The target was the exodeoxyribonuclease 7 small subunit from Bradyrhizobium sp.

Target sequence: MADNTVADVKKLSFERAIEELESIVKRLEDGKVPLEESVTIYERGEALKRRCEELLRQAEARVEKITTDASGRATGTAPLDVQ

Starting nanobody, numbered sequentially along the chain: EVQLVESGGGVVQPGRSLRLSCAASGFSFSFYQMHWVRQAPGKGLEWIGYIFSEGFTIYNPSLKSLVTISRDDSTNTLYLQMNSLRAEDTAIYYCAKAEFFSASGSPLGYFDYWGKGTLVTVSS

Predicted structure:
């Protein structure tokens, strides 16, 4: 069933959100998406982008805490994890 | 086809500010992280930072107090605001598009498209 909603995006891990977003963007850029379907796919792409942003922001907050709290010196790394 | 065109460079005095622009076309700009990179005369490439969304930017730690990256997805334009310019900021400034996403933030040499650059000369 074609999923016309974006409700399930909120549950995706970063890796899955990025994989689907990349796939959607490639389809849009190739121009092989039917016009009627393009609006729905674009809307899902926007939702996936927001999900990726939220997950990156959570990772950024952890990195910022580590690197700026320790006397204001950059001392650590936090990998960008995908769950 | 992907095109990136930088503009806004020129000769400025030390201590002044300058805003560079990068007009993008040929790809779904709003979905890509966009980077700024510079190359001073006789030097290698130096990554400045990237922006994923209006509220999410990552900067080279050595430059973060001097620059601000922003974007306008409605006009497909990337911006670099530079403040308190110094002579060592003299460089050709490029905007760059990564393949799709770089989780680690500064993959110099991994960009698939570059603009021709815009020259900024900071001279007293």
């Amino acid at each position: 069933m074609a999923d016309n909603t974006v409700a399930d995006v909120k549950k995706l891990s970063f890796e899955r959100a990025i994989e689907e977003l990349e796939s959607i963007v490639k389809r849009l850029e190739d121009g092989k998406v039917p016009l009627e379907e393009s609006v729905t796919i674009y809307e899902r792409g926007e939702a996936l982008k927001r999900r990726c942003e939220e997950l990156l922001r959570q990772a950024e907050a952890r990195v910022e805490k580590i690197t700026t709290d320790a006397s204001g010196r950059a001392t650590g790394t936090a990998p960008l994890d995908v769950q | 086809e992907v095109q990136l065109v930088e503009s806004g460079g020129g000769v400025v005095q030390p201590g002044r500010s300058l805003r560079l622009s990068c007009a993008a076309s040929g790809f779904s700009f709003s979905f890509y992280q966009m980077h700024w990179v510079r190359q001073a005369p006789g030097k290698g490439l130096e990554w400045i930072g990237y922006i994923f969304s209006e509220g999410f930017t990552i900067y080279n730690p050595s430059l973060k107090s001097l620059v601000t990256i922003s974007r306008d997805d409605s006009t497909n334009t990337l911006y670099l605001q530079m403040n308190s310019l110094r002579a060592e900021d003299t460089a050709i400034y490029y905007c760059a598009k990564a393949e799709f996403f770089s989780a680690s933030g500064s993959p110099l040499g991994y960009f698939d498209y570059w603009g021709k650059g815009t020259l900024v000369t900071v001279s007293s």

All structures and mutation effects described here were computed rather than measured.

## Trial 1: F100L

F100L, in CDR3, left predicted binding about the same. The nanobody could not be placed reliably on the target with either residue, so there were no contacts to compare. The starting design remained the template, the best design so far.

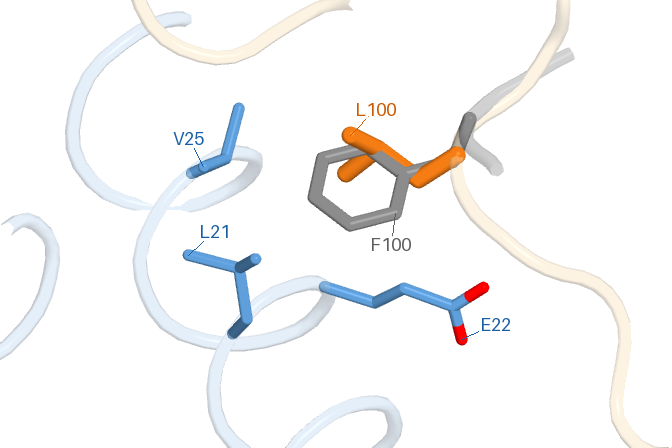
F100L near target L21, E22 and V25, with the old binder overlaid on the new pose (old side chain gray, new one orange, target residues blue). These views use one predicted model apiece and draw its polar contacts as dashes; only those that persist from model to model count as bonds in the text.

## Trial 2: F52W

With F52W in CDR2, predicted binding was much stronger. A defined pose emerged, with the tryptophan against target I18, L21, K49, C52, E53 and L56. Its larger ring may have helped anchor the loop on this partly hydrophobic helical surface. This variant became the template.

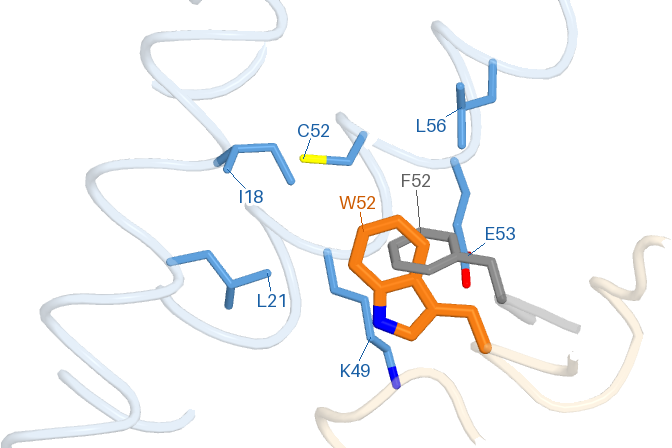
F52W with target I18, L21, K49, C52, E53 and L56.

## Trial 3: S28L+S30G+W52F

S28L+S30G+W52F, two CDR1 mutations and a reversal in CDR2, gave a better predicted binder. Binder L28 kept the serine's backbone hydrogen bond to target E29 and added nonpolar contact with target V25 and L28. G30 gave up a hydrogen bond to target Y42 but retained its backbone bond to K49. In the shifted pose, F52 fell short of target I18 and L21, while its backbone bonded to K49.

All three mutations were carried forward. Only S28L+S30G now distinguished the template from the start, so that pair evidently made tryptophan unnecessary.

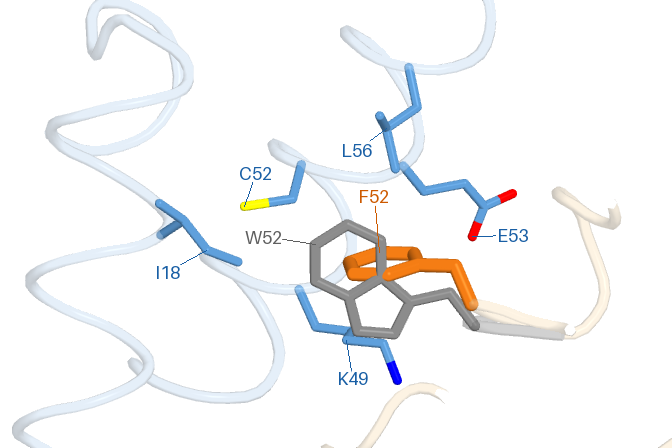
W52F with target I18, K49, C52, E53 and L56, the old binder overlaid on the new pose.

## Trial 4: G55R+E99D

G55R+E99D, in CDR2 and CDR3 respectively, was predicted to be tolerated, without benefit. R55 kept the backbone hydrogen bond to target R57 and added a salt bridge to E53. D99, replacing a residue with no stable contact, paired with target K26 but also approached the negatively charged E22. Attraction and repulsion may have offset each other. The template was unchanged.

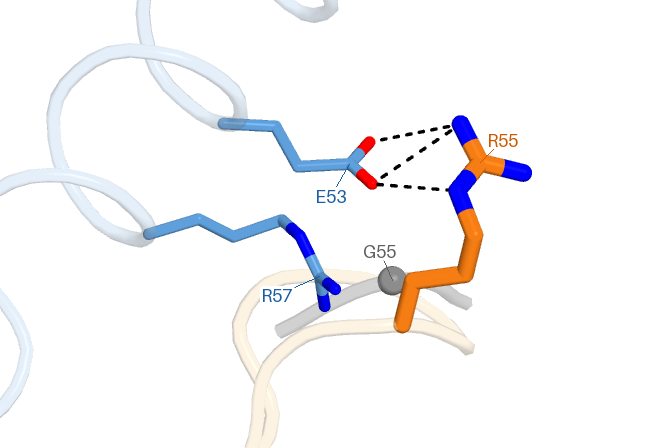
G55R with target E53 and R57.

## Trial 5: G55R

G55R alone made no appreciable difference to predicted binding and was not kept. The salt bridge to target E53 formed again, while binder L28 lost contact with target V25. Salt bridges often yield little net gain, because both charges must give up favorable interactions with water.

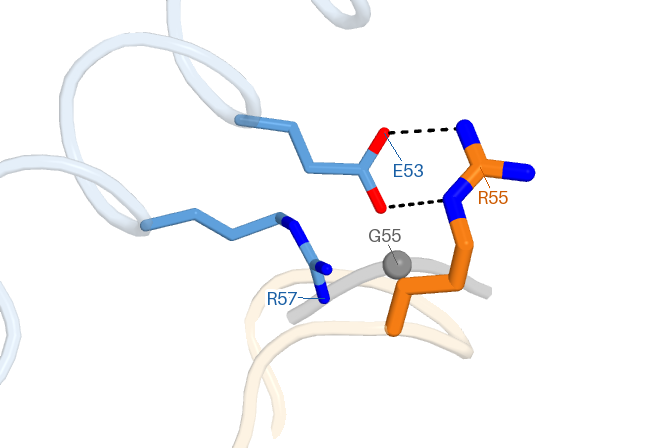
The single mutation G55R beside target E53 and R57.

## Trial 6: L28S+F100L+G105S

Predicted binding was much weaker with L28S+F100L+G105S, spanning CDR1 and CDR3, and the template stayed. Binder L28 had rested against target V25, L28 and E29, F100 had covered target I18, L21, E22 and V25, and G105 had only grazed target I66. The variant had no reliable pose. Reduced hydrophobic contact was a plausible cause, although the three effects could not be separated.

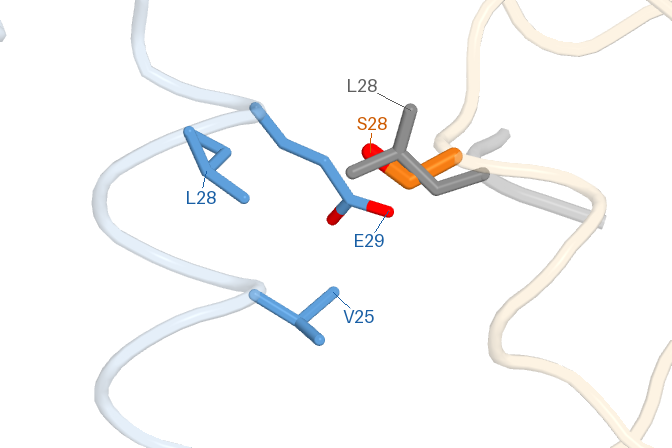
Binder mutation L28S with target V25, L28 and E29.

## Trial 7: G55R+P107D

G55R+P107D, in CDR2 and CDR3, produced a slightly better predicted binder and became the template. R55 lay against target E53, close to the like-charged R57, while D107 lost the proline's contact with target A70. As the pose shifted, binder Y32 and the E99 backbone formed hydrogen bonds to target K26, and F101 reached target F14.

Because G55R alone had been neutral, the gain probably depended on P107D. Removing the rigid proline may have let CDR3 settle differently.

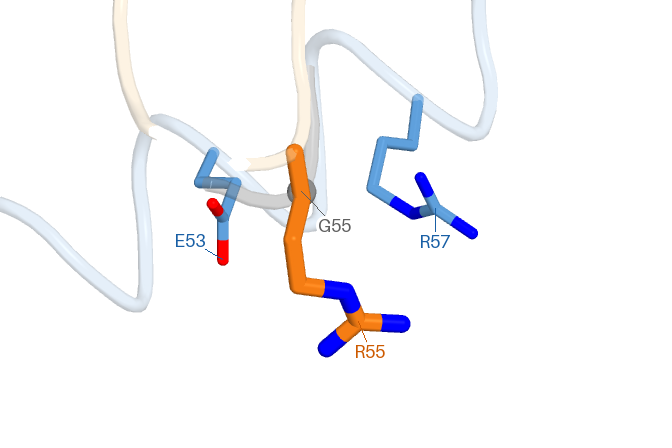
G55R, from the G55R+P107D variant, with target E53 and R57.

## Trial 8: E99D

Predicted binding held level with E99D in CDR3, so the glutamate stayed. The shorter aspartate preserved the backbone hydrogen bond to target K26 and added a salt bridge with it. It also remained near the acidic target E22, which may have limited any benefit.

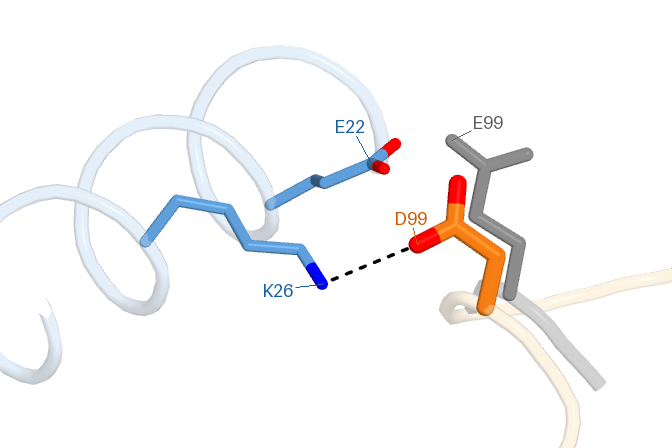
E99D with target E22 and K26.

## Trial 9: F100R

The CDR3 mutation F100R was predicted to be tolerated but offered no advantage. In a shifted pose, the ring's contacts with target I18, L21, E22 and V25 gave way to a salt bridge with E22, and binder F101 lost target F14 and L56. The new charge pair and contacts gained elsewhere may have compensated. The template kept F100.

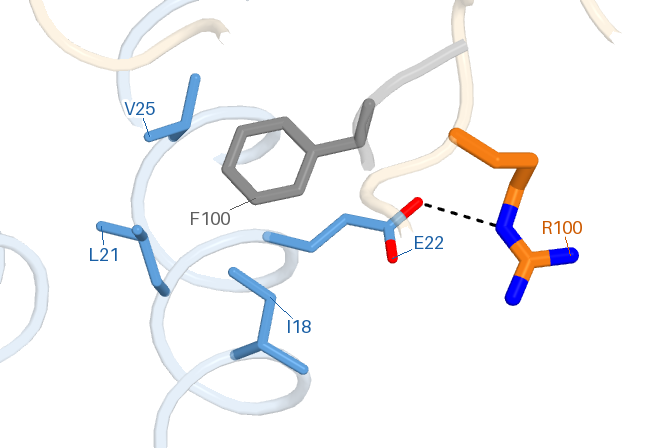
F100R with target I18, L21, E22 and V25.

## Trial 10: F111L

F111L, near the end of CDR3, made predicted binding slightly stronger and was carried forward. Neither residue touched the target consistently, so the contacts did not explain the gain.

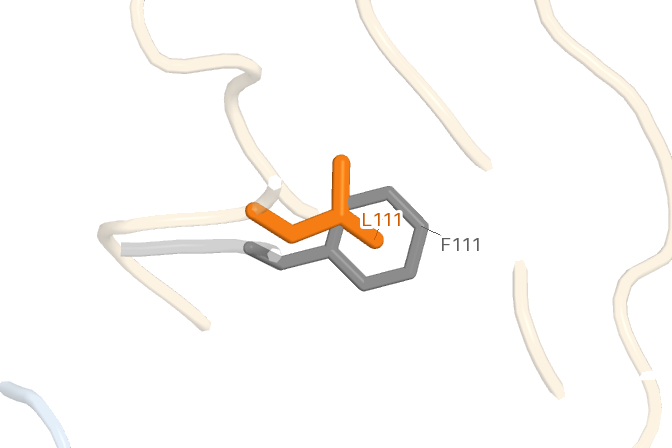
F111L, with no target residue near enough to be drawn.

## Trial 11: F52D+F56W

The CDR2 pair F52D+F56W was predicted to be severely damaging and was dropped. F52 had sat among target I18, K49, C52, E53 and L56, while F56 had lain along target L56, R57, E60 and V63. Afterward, no dependable pose remained. Aspartate probably suited the nonpolar surface and nearby target E53 poorly, though the bulkier W56 could also have contributed.

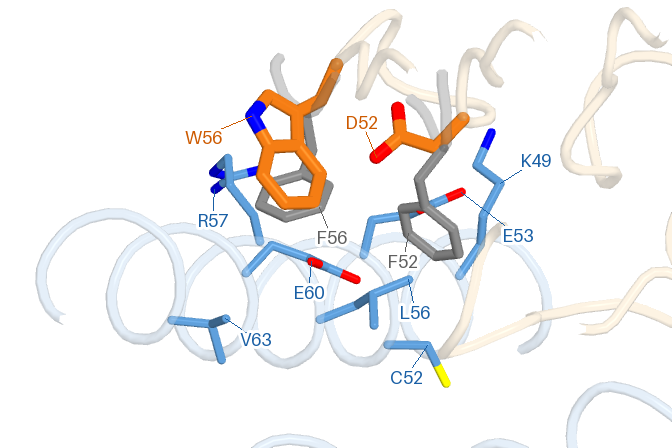
F52D+F56W with target K49, C52, E53, L56, R57, E60 and V63.

## Trial 12: R55S

R55S, in CDR2, gave a comparable predicted binder and was not adopted. The pose shifted, and a hydrogen bond to target E53 replaced the arginine's contacts with E53 and R57, also removing a positive charge from beside R57. Glycine, arginine and serine had fared similarly in direct comparisons, suggesting a permissive position.

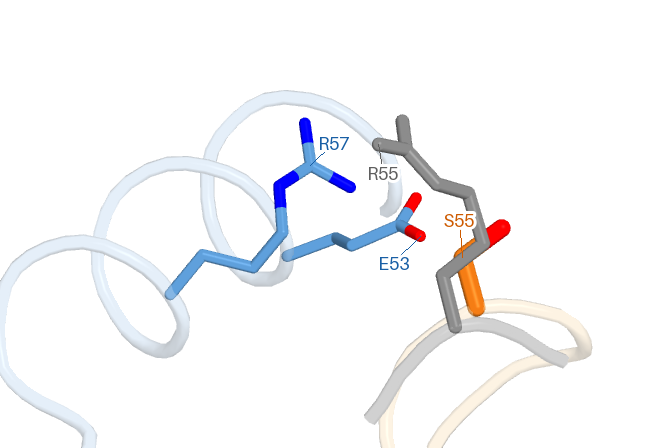
R55S with target E53 and R57.

## Trial 13: F52I+F100N+S104I

F52I+F100N+S104I, across CDR2 and CDR3, yielded a far poorer predicted binder, leaving the template as it was. Of the phenylalanines' broad contacts, I52 retained only target E53 and N100 only target E22. In the altered pose, I104 met target L56 and L80 but lost the serine's backbone hydrogen bond to T67. Losing both aromatic rings was a likely cause, although no mutation was isolated.

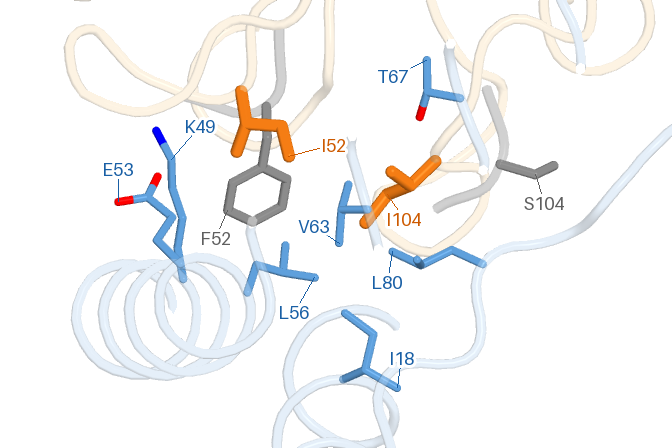
F52I+S104I with target I18, K49, E53, L56, V63, T67 and L80.

## Trial 14: S106N

With S106N in CDR3, predicted binding was essentially unchanged, and serine was retained. It had only brushed target T67, A70, S71 and A74, whereas asparagine leaned on T67 and hydrogen-bonded to its backbone. Binder W47 and I58 lost their own contacts with target T67, so the mutation may simply have traded one interaction for another.

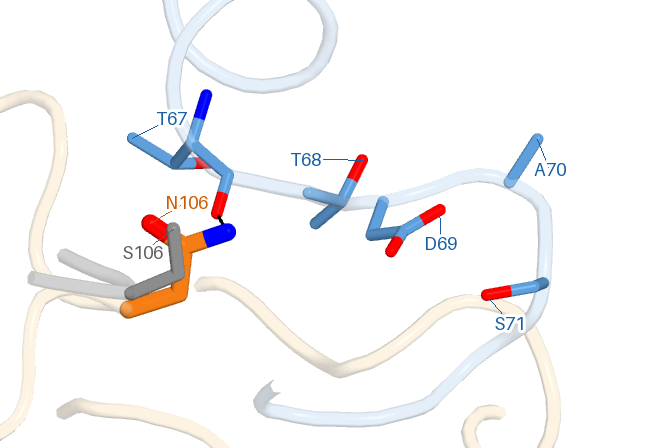
S106N with target T67, T68, D69, A70 and S71.

## Trial 15: Y50H

Y50H, in CDR2, left predicted binding slightly weaker and was not kept. Tyrosine had made glancing contact with target V63, and histidine found no steady partner. The cost may have been indirect, since the pose shifted and binder W47, R55 and F56 lost contact with target T67, E53 and V63, respectively.

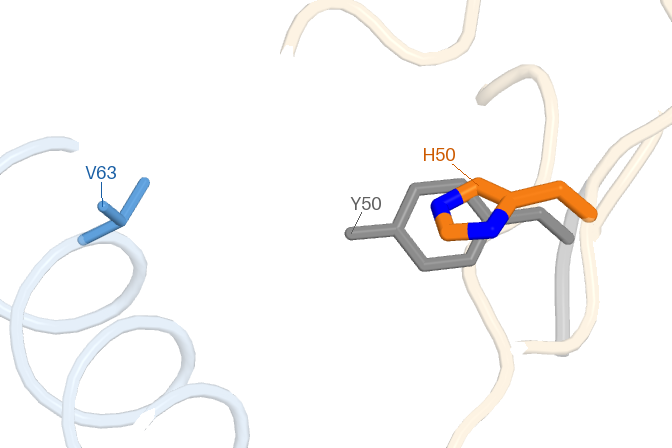
Y50H with target V63.

## The final design and what the predictions favored

The best design came from trial 10 and carried S28L+S30G+G55R+P107D+F111L. It was a far better predicted binder than the start, with a confidently modelled interface.

Final sequence: EVQLVESGGGVVQPGRSLRLSCAASGFLFGFYQMHWVRQAPGKGLEWIGYIFSERFTIYNPSLKSLVTISRDDSTNTLYLQMNSLRAEDTAIYYCAKAEFFSASGSDLGYLDYWGKGTLVTVSS

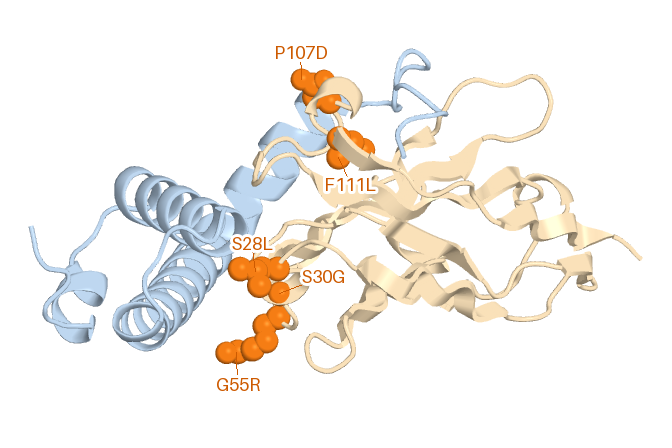
The final complex, with the target pale blue, the binder pale orange and side chains that differ from the start as orange spheres.

The predictions favored broad hydrophobic coverage of the target's helices. In CDR1, this meant leucine at 28, against target V25 and L28, combined with glycine at 30. In CDR2, it meant an aromatic residue at 52 facing target C52 and L56, with F56 farther along that helix. In CDR3, F100 covered the patch around target I18 and L21, although arginine was tolerated there and paired with target E22. Binder F31, Y32 and F101 added aromatic contacts but were never varied.

Hydrogen bonds to target K26, E29, K49 and T67, many from the binder's backbone, supported this coverage. Aspartate at 107, alongside R55, and leucine at 111 were slightly favored without steady target contact, whereas extra salt bridges at 55 or 99 and a hydrogen bond at 106 brought no predicted gain. The changes to avoid were histidine at 50, which carried a small predicted cost, and above all combinations that replaced the large hydrophobic side chains at 28, 52 or 100 with smaller or more polar ones.